# Shaping a minibinder against ribosome-binding factor A

The binder covers a surface of ribosome-binding factor A, from Bacillota, where loops and short stretches of strand meet neighbouring helices. This surface offers a methionine and a tyrosine for nonpolar packing, with several acidic residues close by. The binder is a helical protein of 77 residues.

Target sequence: MPNIRYDRINEEVKKTISEIVREMKDPRISPMTTISSAEVTNDQKIAKVKVSVYDEDDAVRNGTVDALNRAAGFIRHELGQRMELRALPQLKFTLDTSIEYSAHIAKIIESLHSRDKKSDE

Starting binder: HNLSEDTRRQLLMKLRIYERMVRKFAPQATEKLRELGRYIEKVRRGETSDAAIRELLEFLRQYHPGFADFIETFLAQ

Folding the sequences together gives this model.
Amino acid sequence: MPNIRYDRINEEVKKTISEIVREMKDPRISPMTTISSAEVTNDQKIAKVKVSVYDEDDAVRNGTVDALNRAAGFIRHELGQRMELRALPQLKFTLDTSIEYSAHIAKIIESLHSRDKKSDE
Amino acid sequence: HNLSEDTRRQLLMKLRIYERMVRKFAPQATEKLRELGRYIEKVRRGETSDAAIRELLEFLRQYHPGFADFIETFLAQ
Repeated sequence: MPNIRYDRINEEVKKTISEIVREMKDPRISPMTTISSAEVTNDQKIAKVKVSVYDEDDAVRNGTVDALNRAAGFIRHELGQRMELRALPQLKFTLDTSIEYSAHIAKIIESLHSRDKKSDE
Repeated sequence: HNLSEDTRRQLLMKLRIYERMVRKFAPQATEKLRELGRYIEKVRRGETSDAAIRELLEFLRQYHPGFADFIETFLAQ
């Protein structure tokens, strides 16, 4: 049976990693950064961590994710100190682009509604 | 009361960076960019009362809920 506790673990891992990253004050990590999600794999060996970086500069976005992955061992150690996990997963950080897609989709819908009104004339 | 000067400056910087991101990824969103510019100008002028911030957050949530959450968390520190 699925255990609701695994969903709670993902949310708690997300929150804890967010706190750790904020406390690091690493200049290689953009201050415009949030942890969007964390997902621990079924075998609990890996936590896939999605990162939003609110900046148009690809170097800032990619550099932030790169810095997080380079610090993954430190972040993992801190996670283990703050959470009671049966297995402490390796962390893998990737860039989250979903927020850009949500904004883009909303504007496309608004644009289609404007076109519909204009063509009715 | 309005935000402290330091918080206002930080908020302004974050909004301007976000504005550039919107221009890059959603350049056709001209109405959104115009509205965002209005809110940025309000923050620049010091219009940062609780009501003004609530309006800003509602605008951001409409289009970019993740960024709205980011700003809200920043302001709660």

Nothing here is measured: every structure and every effect on binding is a prediction.

At the start, binder helix 1 runs past target M32 and the Y54–E56 loop, with its F25 reaching target R61 and E100. Binder helix 4 meets target Y54 through G66, F67 and F70. Each round makes one or more replacements in the best design so far. Below, target residues are labelled as such, and all others belong to the binder.

## Round 1: F25N

F25N seems to hurt predicted binding. The F25 ring lies against target R61 and E100, whose side chains have nonpolar stems beneath their charged tips. Asparagine only grazes target E100, and the binder shifts, bringing F70 onto target P31 and taking K24 away from target R61. The short amide probably cannot cover the surface that the ring does. F25 stays.

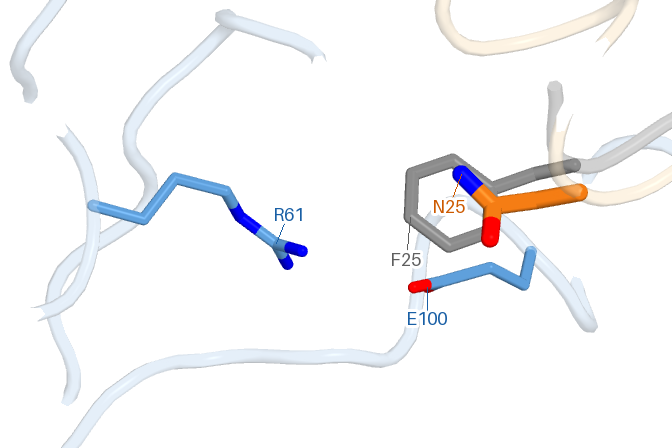
F25N beside target R61 and E100, with the old side chain in gray, the new one in orange and target residues in blue. Here and below, any dashes link polar atoms that lie close in one sampled model; some don't hold up in repeat predictions, and the text doesn't count them.

## Round 2: K14E/F25N

Set against the best design so far, K14E/F25N is predicted to bind far more weakly. K14, on helix 1, normally rests on target M32, and here its charge is reversed while the ring at position 25 is removed. The variant cannot be placed reliably on the target. It fares worse than F25N alone, which suggests that K14E adds harm, and neither replacement is kept.

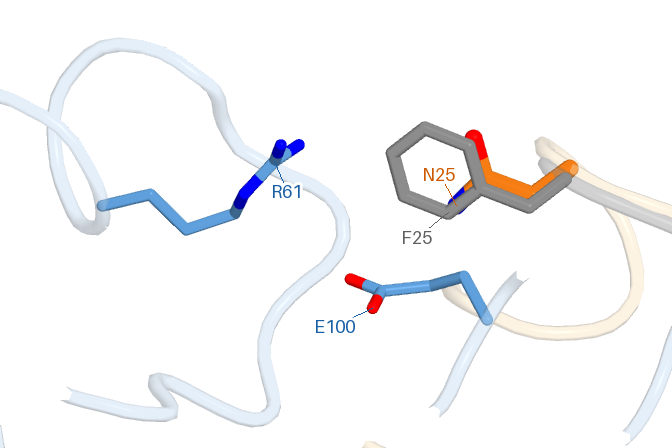
F25N near target R61 and E100, with the variant laid onto the earlier design's pose.

## Round 3: F67E

In the prediction, F67E looks like a large step backward. F67 packs against target Y54, and with glutamate there no dependable binding arrangement emerges. A likely reason is that a carboxylate is costly to pull out of water and makes a poor substitute for a ring beside tyrosine. F67 is retained.

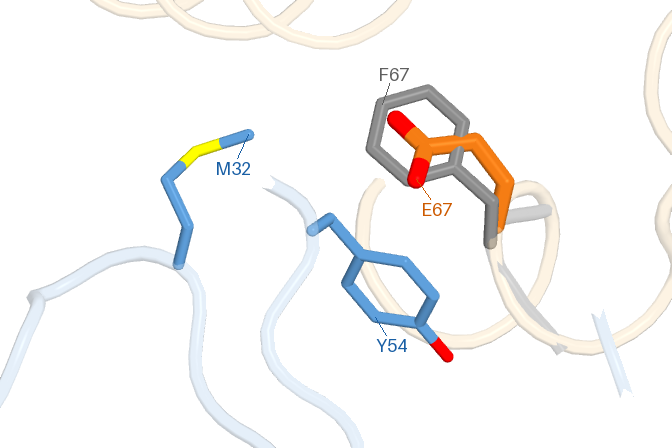
F67E near target M32 and Y54, with the variant overlaid on the earlier design's pose.

## Round 4: F25H/F67V

For modelled binding, F25H/F67V is strongly detrimental. A smaller, more polar ring replaces the one facing target R61 and E100, and a short branched side chain replaces the one facing target Y54. The binder's position becomes uncertain. Lost packing at either site could be responsible, and the pair is dropped.

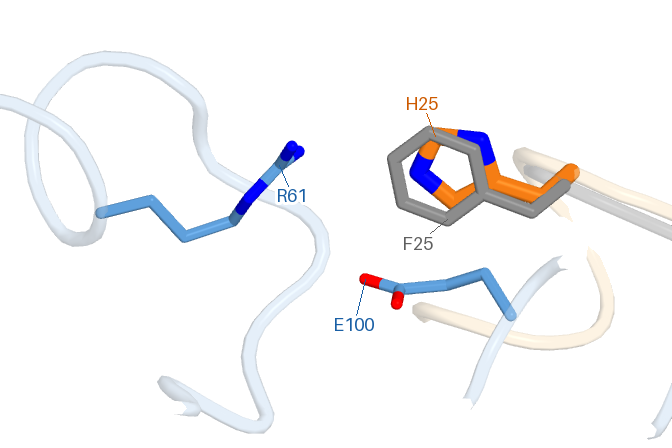
F25H near target R61 and E100, with the variant laid onto the earlier design's pose.

## Round 5: A29F

A29F seems to help predicted binding. A29 sits in the loop after helix 1 and has no consistent contact with the target. Phenylalanine reaches target A103 and A106, whose small side chains plausibly leave room for a ring to lie against their helix. K24 also ceases to sit near the like charge of target R61. The A29F variant becomes the best design so far.

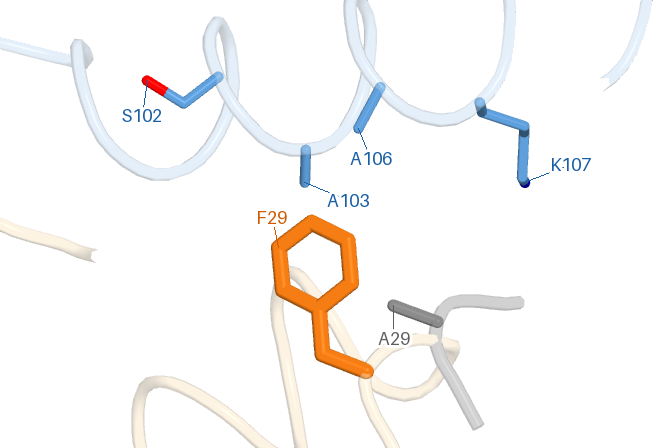
A29F with target S102, A103, A106 and K107.

## Round 6: R20D/M21R

Compared with the A29F design, R20D/M21R has inferior predicted binding. On helix 1, R20 packs against target E56 and forms a salt bridge with it, while M21 touches target Y54, D55, E56 and I99. D20 makes no lasting contact. R21 forms a salt bridge with target D55 and a hydrogen bond to the backbone of target Y54, but the binder now sits differently. These polar contacts apparently do not repay what is lost, though the two replacements cannot be judged separately here. Both are discarded.

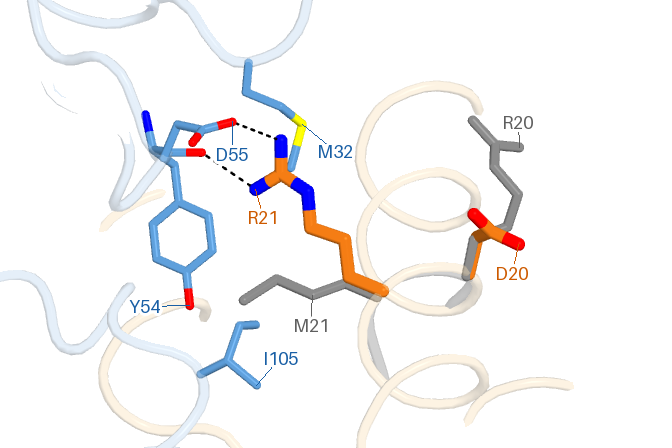
R20D/M21R with target M32, Y54, D55 and I105, with the old binder laid onto the new pose.

## Round 7: F25N

With F29 in place, F25N looks like a step backward for predicted binding. Asparagine packs against target E100 but loses the contact with target R61. The ring at position 29 does not appear to make the one at 25 dispensable, and F25 stays.

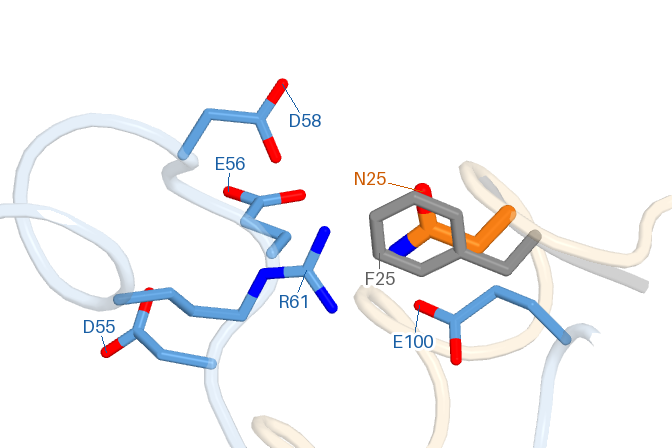
F25N among target D55, E56, D58, R61 and E100.

## Round 8: F25E

F25E is predicted to be detrimental to binding. Glutamate could in principle pair with target R61, but the model shows no such salt bridge. Instead it loses that contact, touches target E100 and puts its negative charge near target D58 and E100. Repulsion probably compounds the loss of the ring, and the replacement is not kept.

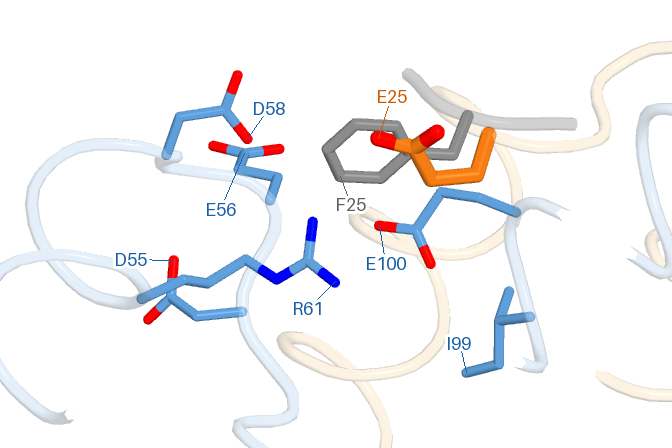
F25E among target D55, E56, D58, R61, I99 and E100.

## Round 9: F70W

F70W seems to hurt predicted binding badly. F70, on helix 4, lies against target M32 and Y54, whereas the tryptophan variant has no trustworthy placement. Aromatic character alone seems insufficient here, perhaps because the larger double ring does not fit. F70 is retained.

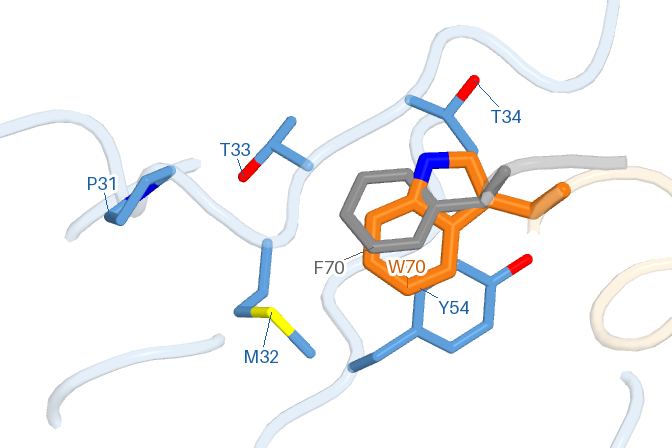
F70W with target P31, M32, T33, T34 and Y54.

## Round 10: K14G

Against the best design so far, the computed binding of K14G is far inferior. Lysine has a long carbon chain to lay against target M32, and glycine has no side chain at all. Glycine also tends to destabilize helices. Either effect might explain why the variant finds no well-defined position on the target. K14 stays.

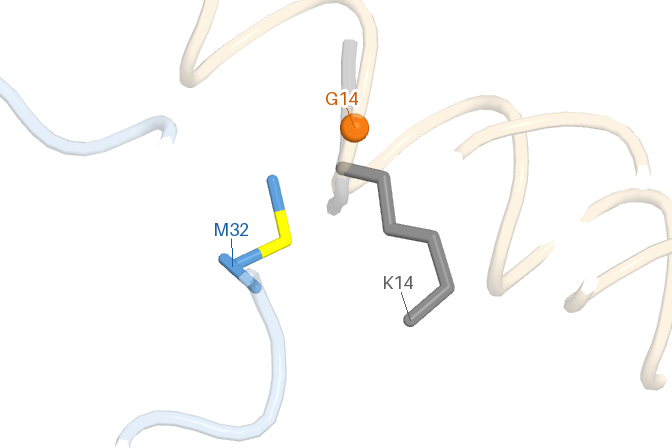
K14G near target M32, with the variant overlaid on the earlier design's pose.

## Round 11: M21F

M21F looks like an improvement in predicted binding. Phenylalanine keeps methionine's contacts with target Y54, D55 and I99. It gives up target E56, which F25 now touches. A rigid, flat ring may fill the space by target Y54 and I99 better than a flexible chain does. M21F is carried forward alongside A29F.

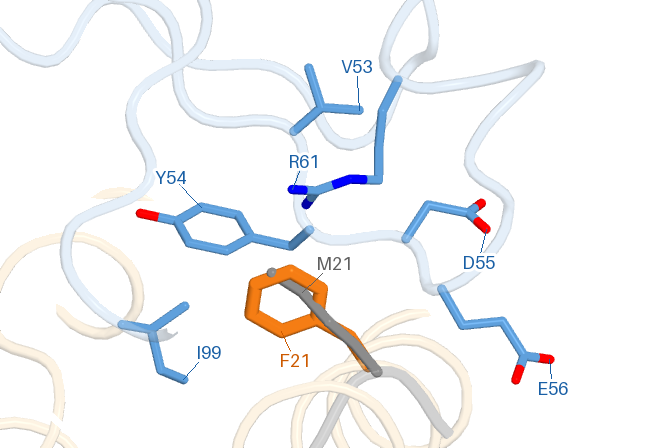
M21F among target V53, Y54, D55, E56, R61 and I99.

## Round 12: F25N

In the M21F/A29F design, F25N is detrimental to modelled binding. F25 now spans target E56, R61 and E100, and asparagine holds on to target E100 alone. The same result in different backgrounds suggests that the breadth of the ring matters in its own right. F25 is kept.

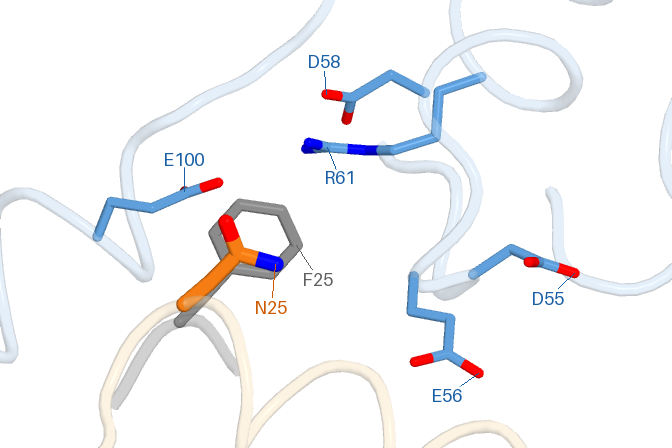
F25N with target D55, E56, D58, R61 and E100.

## Round 13: K14L

K14L seems to do great harm to predicted binding. Leucine still touches target M32, so the local contact does not explain the result. The differences lie on helix 4: G66 loses its backbone hydrogen bond to target Y54, F70 comes off that tyrosine, and F67 picks up target M32. The branched side chain may alter how the two helices settle onto the target. K14 is retained.

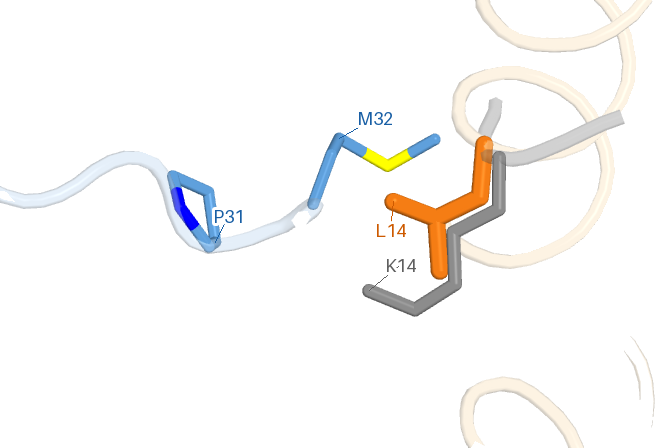
K14L beside target P31 and M32.

## Round 14: F21E/F29Y

Set beside the best design so far, F21E/F29Y is expected to bind much more weakly. F21E puts a negative charge where the ring meets target Y54, I99 and the acidic D55. F29Y adds a hydroxyl to a ring that, in this design, only brushes target A103 and A106. No reliable complex results. Chemistry makes F21E the likelier cause, but neither replacement is tested alone, and both are dropped.

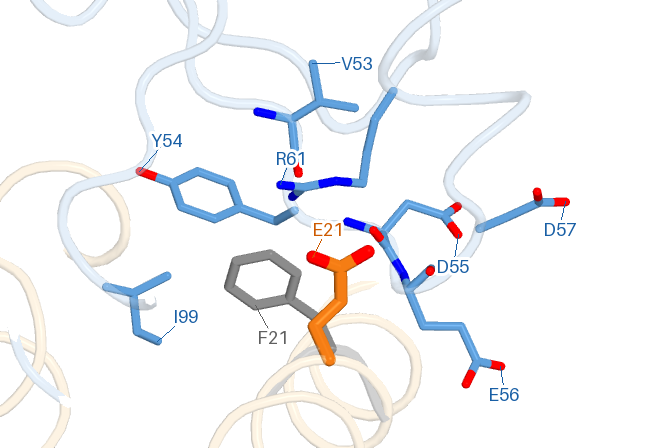
F21E near target Y54, D55, E56 and I99, with the variant laid onto the earlier design's pose.

## Round 15: F21R

F21R looks like a major setback in the prediction. A positive charge might seem suited to target D55, yet the variant has no convincing placement. Together with the paired replacements of rounds 6 and 14, this suggests that position 21 needs nonpolar packing on target Y54 and I99 more than a charge of either sign. F21 stays.

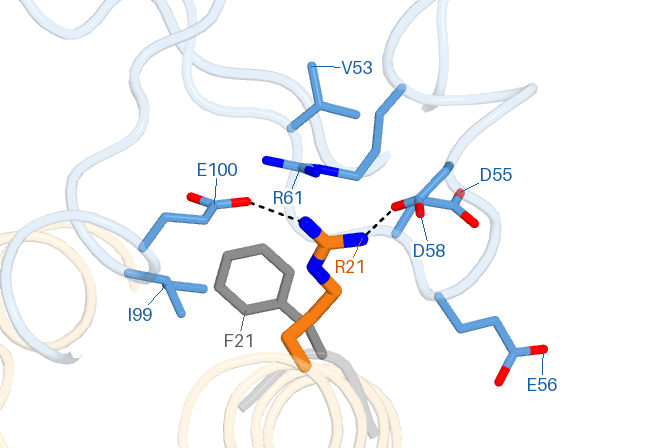
F21R among target V53, D55, E56, D58, R61, I99 and E100.

## Round 16: F67L

For predicted binding, F67L is severely detrimental. Leucine still packs against target Y54, but the hydrogen bond from the backbone of residue 67 to that tyrosine disappears. Since leucine is also nonpolar, the ring's shape probably matters, perhaps by holding helix 4 where the bond can form. That reading also fits the glutamate and valine variants. F67 is kept.

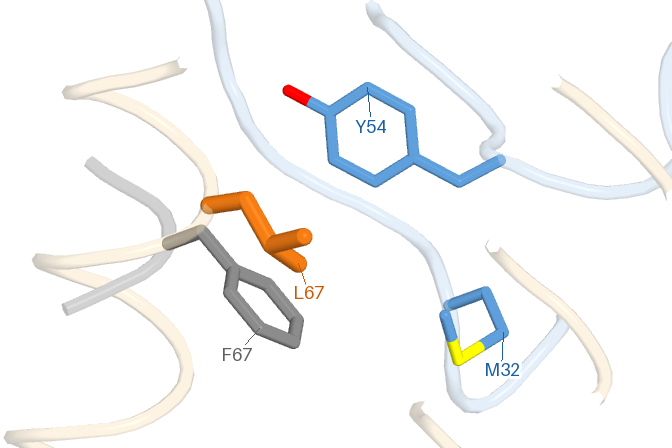
F67L beside target M32 and Y54.

## Round 17: I17S/E35R

I17S/E35R seems to help predicted binding. I17, on helix 1, touches target M32 and D55. Serine keeps the first contact, gives up the second and makes a hydrogen bond to the backbone of target Y54. Position 35, on helix 2, has no consistent target contact before or after. Elsewhere, F25 leaves target E56 and K24 again lies near target R61.

The new hydrogen bond is a plausible source of the gain, but E35R also makes the binder more positive opposite an acidic surface, and neither replacement is isolated. Both are carried forward.

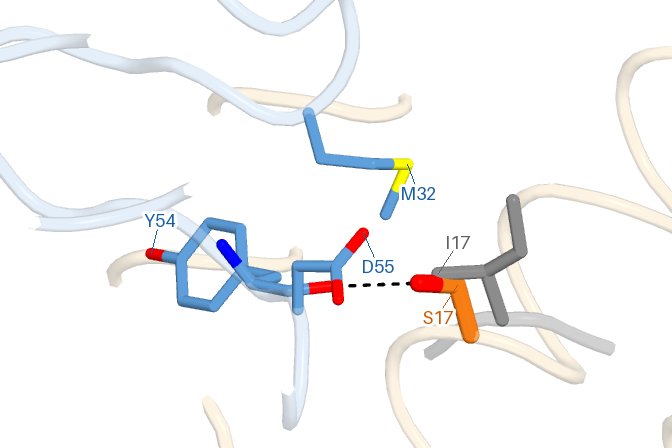
I17S with target M32, Y54 and D55.

## The resulting design: I17S/M21F/A29F/E35R

The best design overall is I17S/M21F/A29F/E35R. It is predicted to bind far better than the starting binder, and its interface is modelled with confidence.

Final binder: HNLSEDTRRQLLMKLRSYERFVRKFAPQFTEKLRRLGRYIEKVRRGETSDAAIRELLEFLRQYHPGFADFIETFLAQ

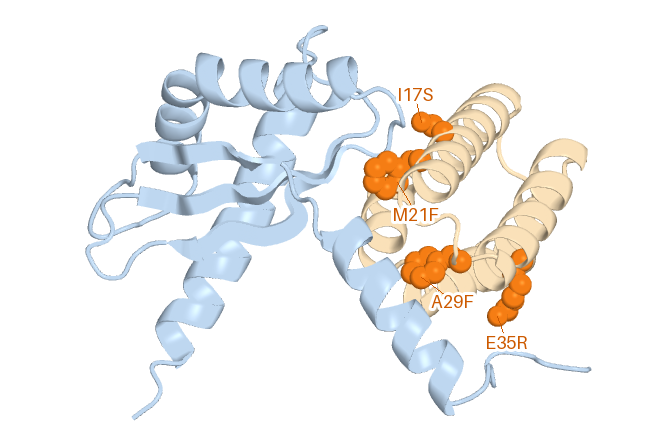
The whole final complex, with the target in pale blue, the binder in pale orange and the side chains that differ from the start as orange spheres.

## What this target wants from a binder

The predictions favor an interface built around target Y54. Y18, F21, F67 and F70 pack against it, the backbones of G66 and F67 hydrogen-bond to it, and S17 reaches its backbone. Phenylalanine is the best residue tried at 21, 67 and 70. It is also favored at 25, across target R61 and E100, and at 29, on target A103 and A106.

Lysine is favored at 14, against target M32, while serine at 17 is supported only together with arginine at 35. R20 and K24 form salt bridges with target E56 and D58 respectively, though neither is tested alone.

The predictions argue against trading interface rings for charged or small polar side chains, even when an opposite charge lies nearby. They also disfavor glycine or leucine at 14, leucine at 67 and tryptophan at 70, positions where size and shape appear to count as much as nonpolar character.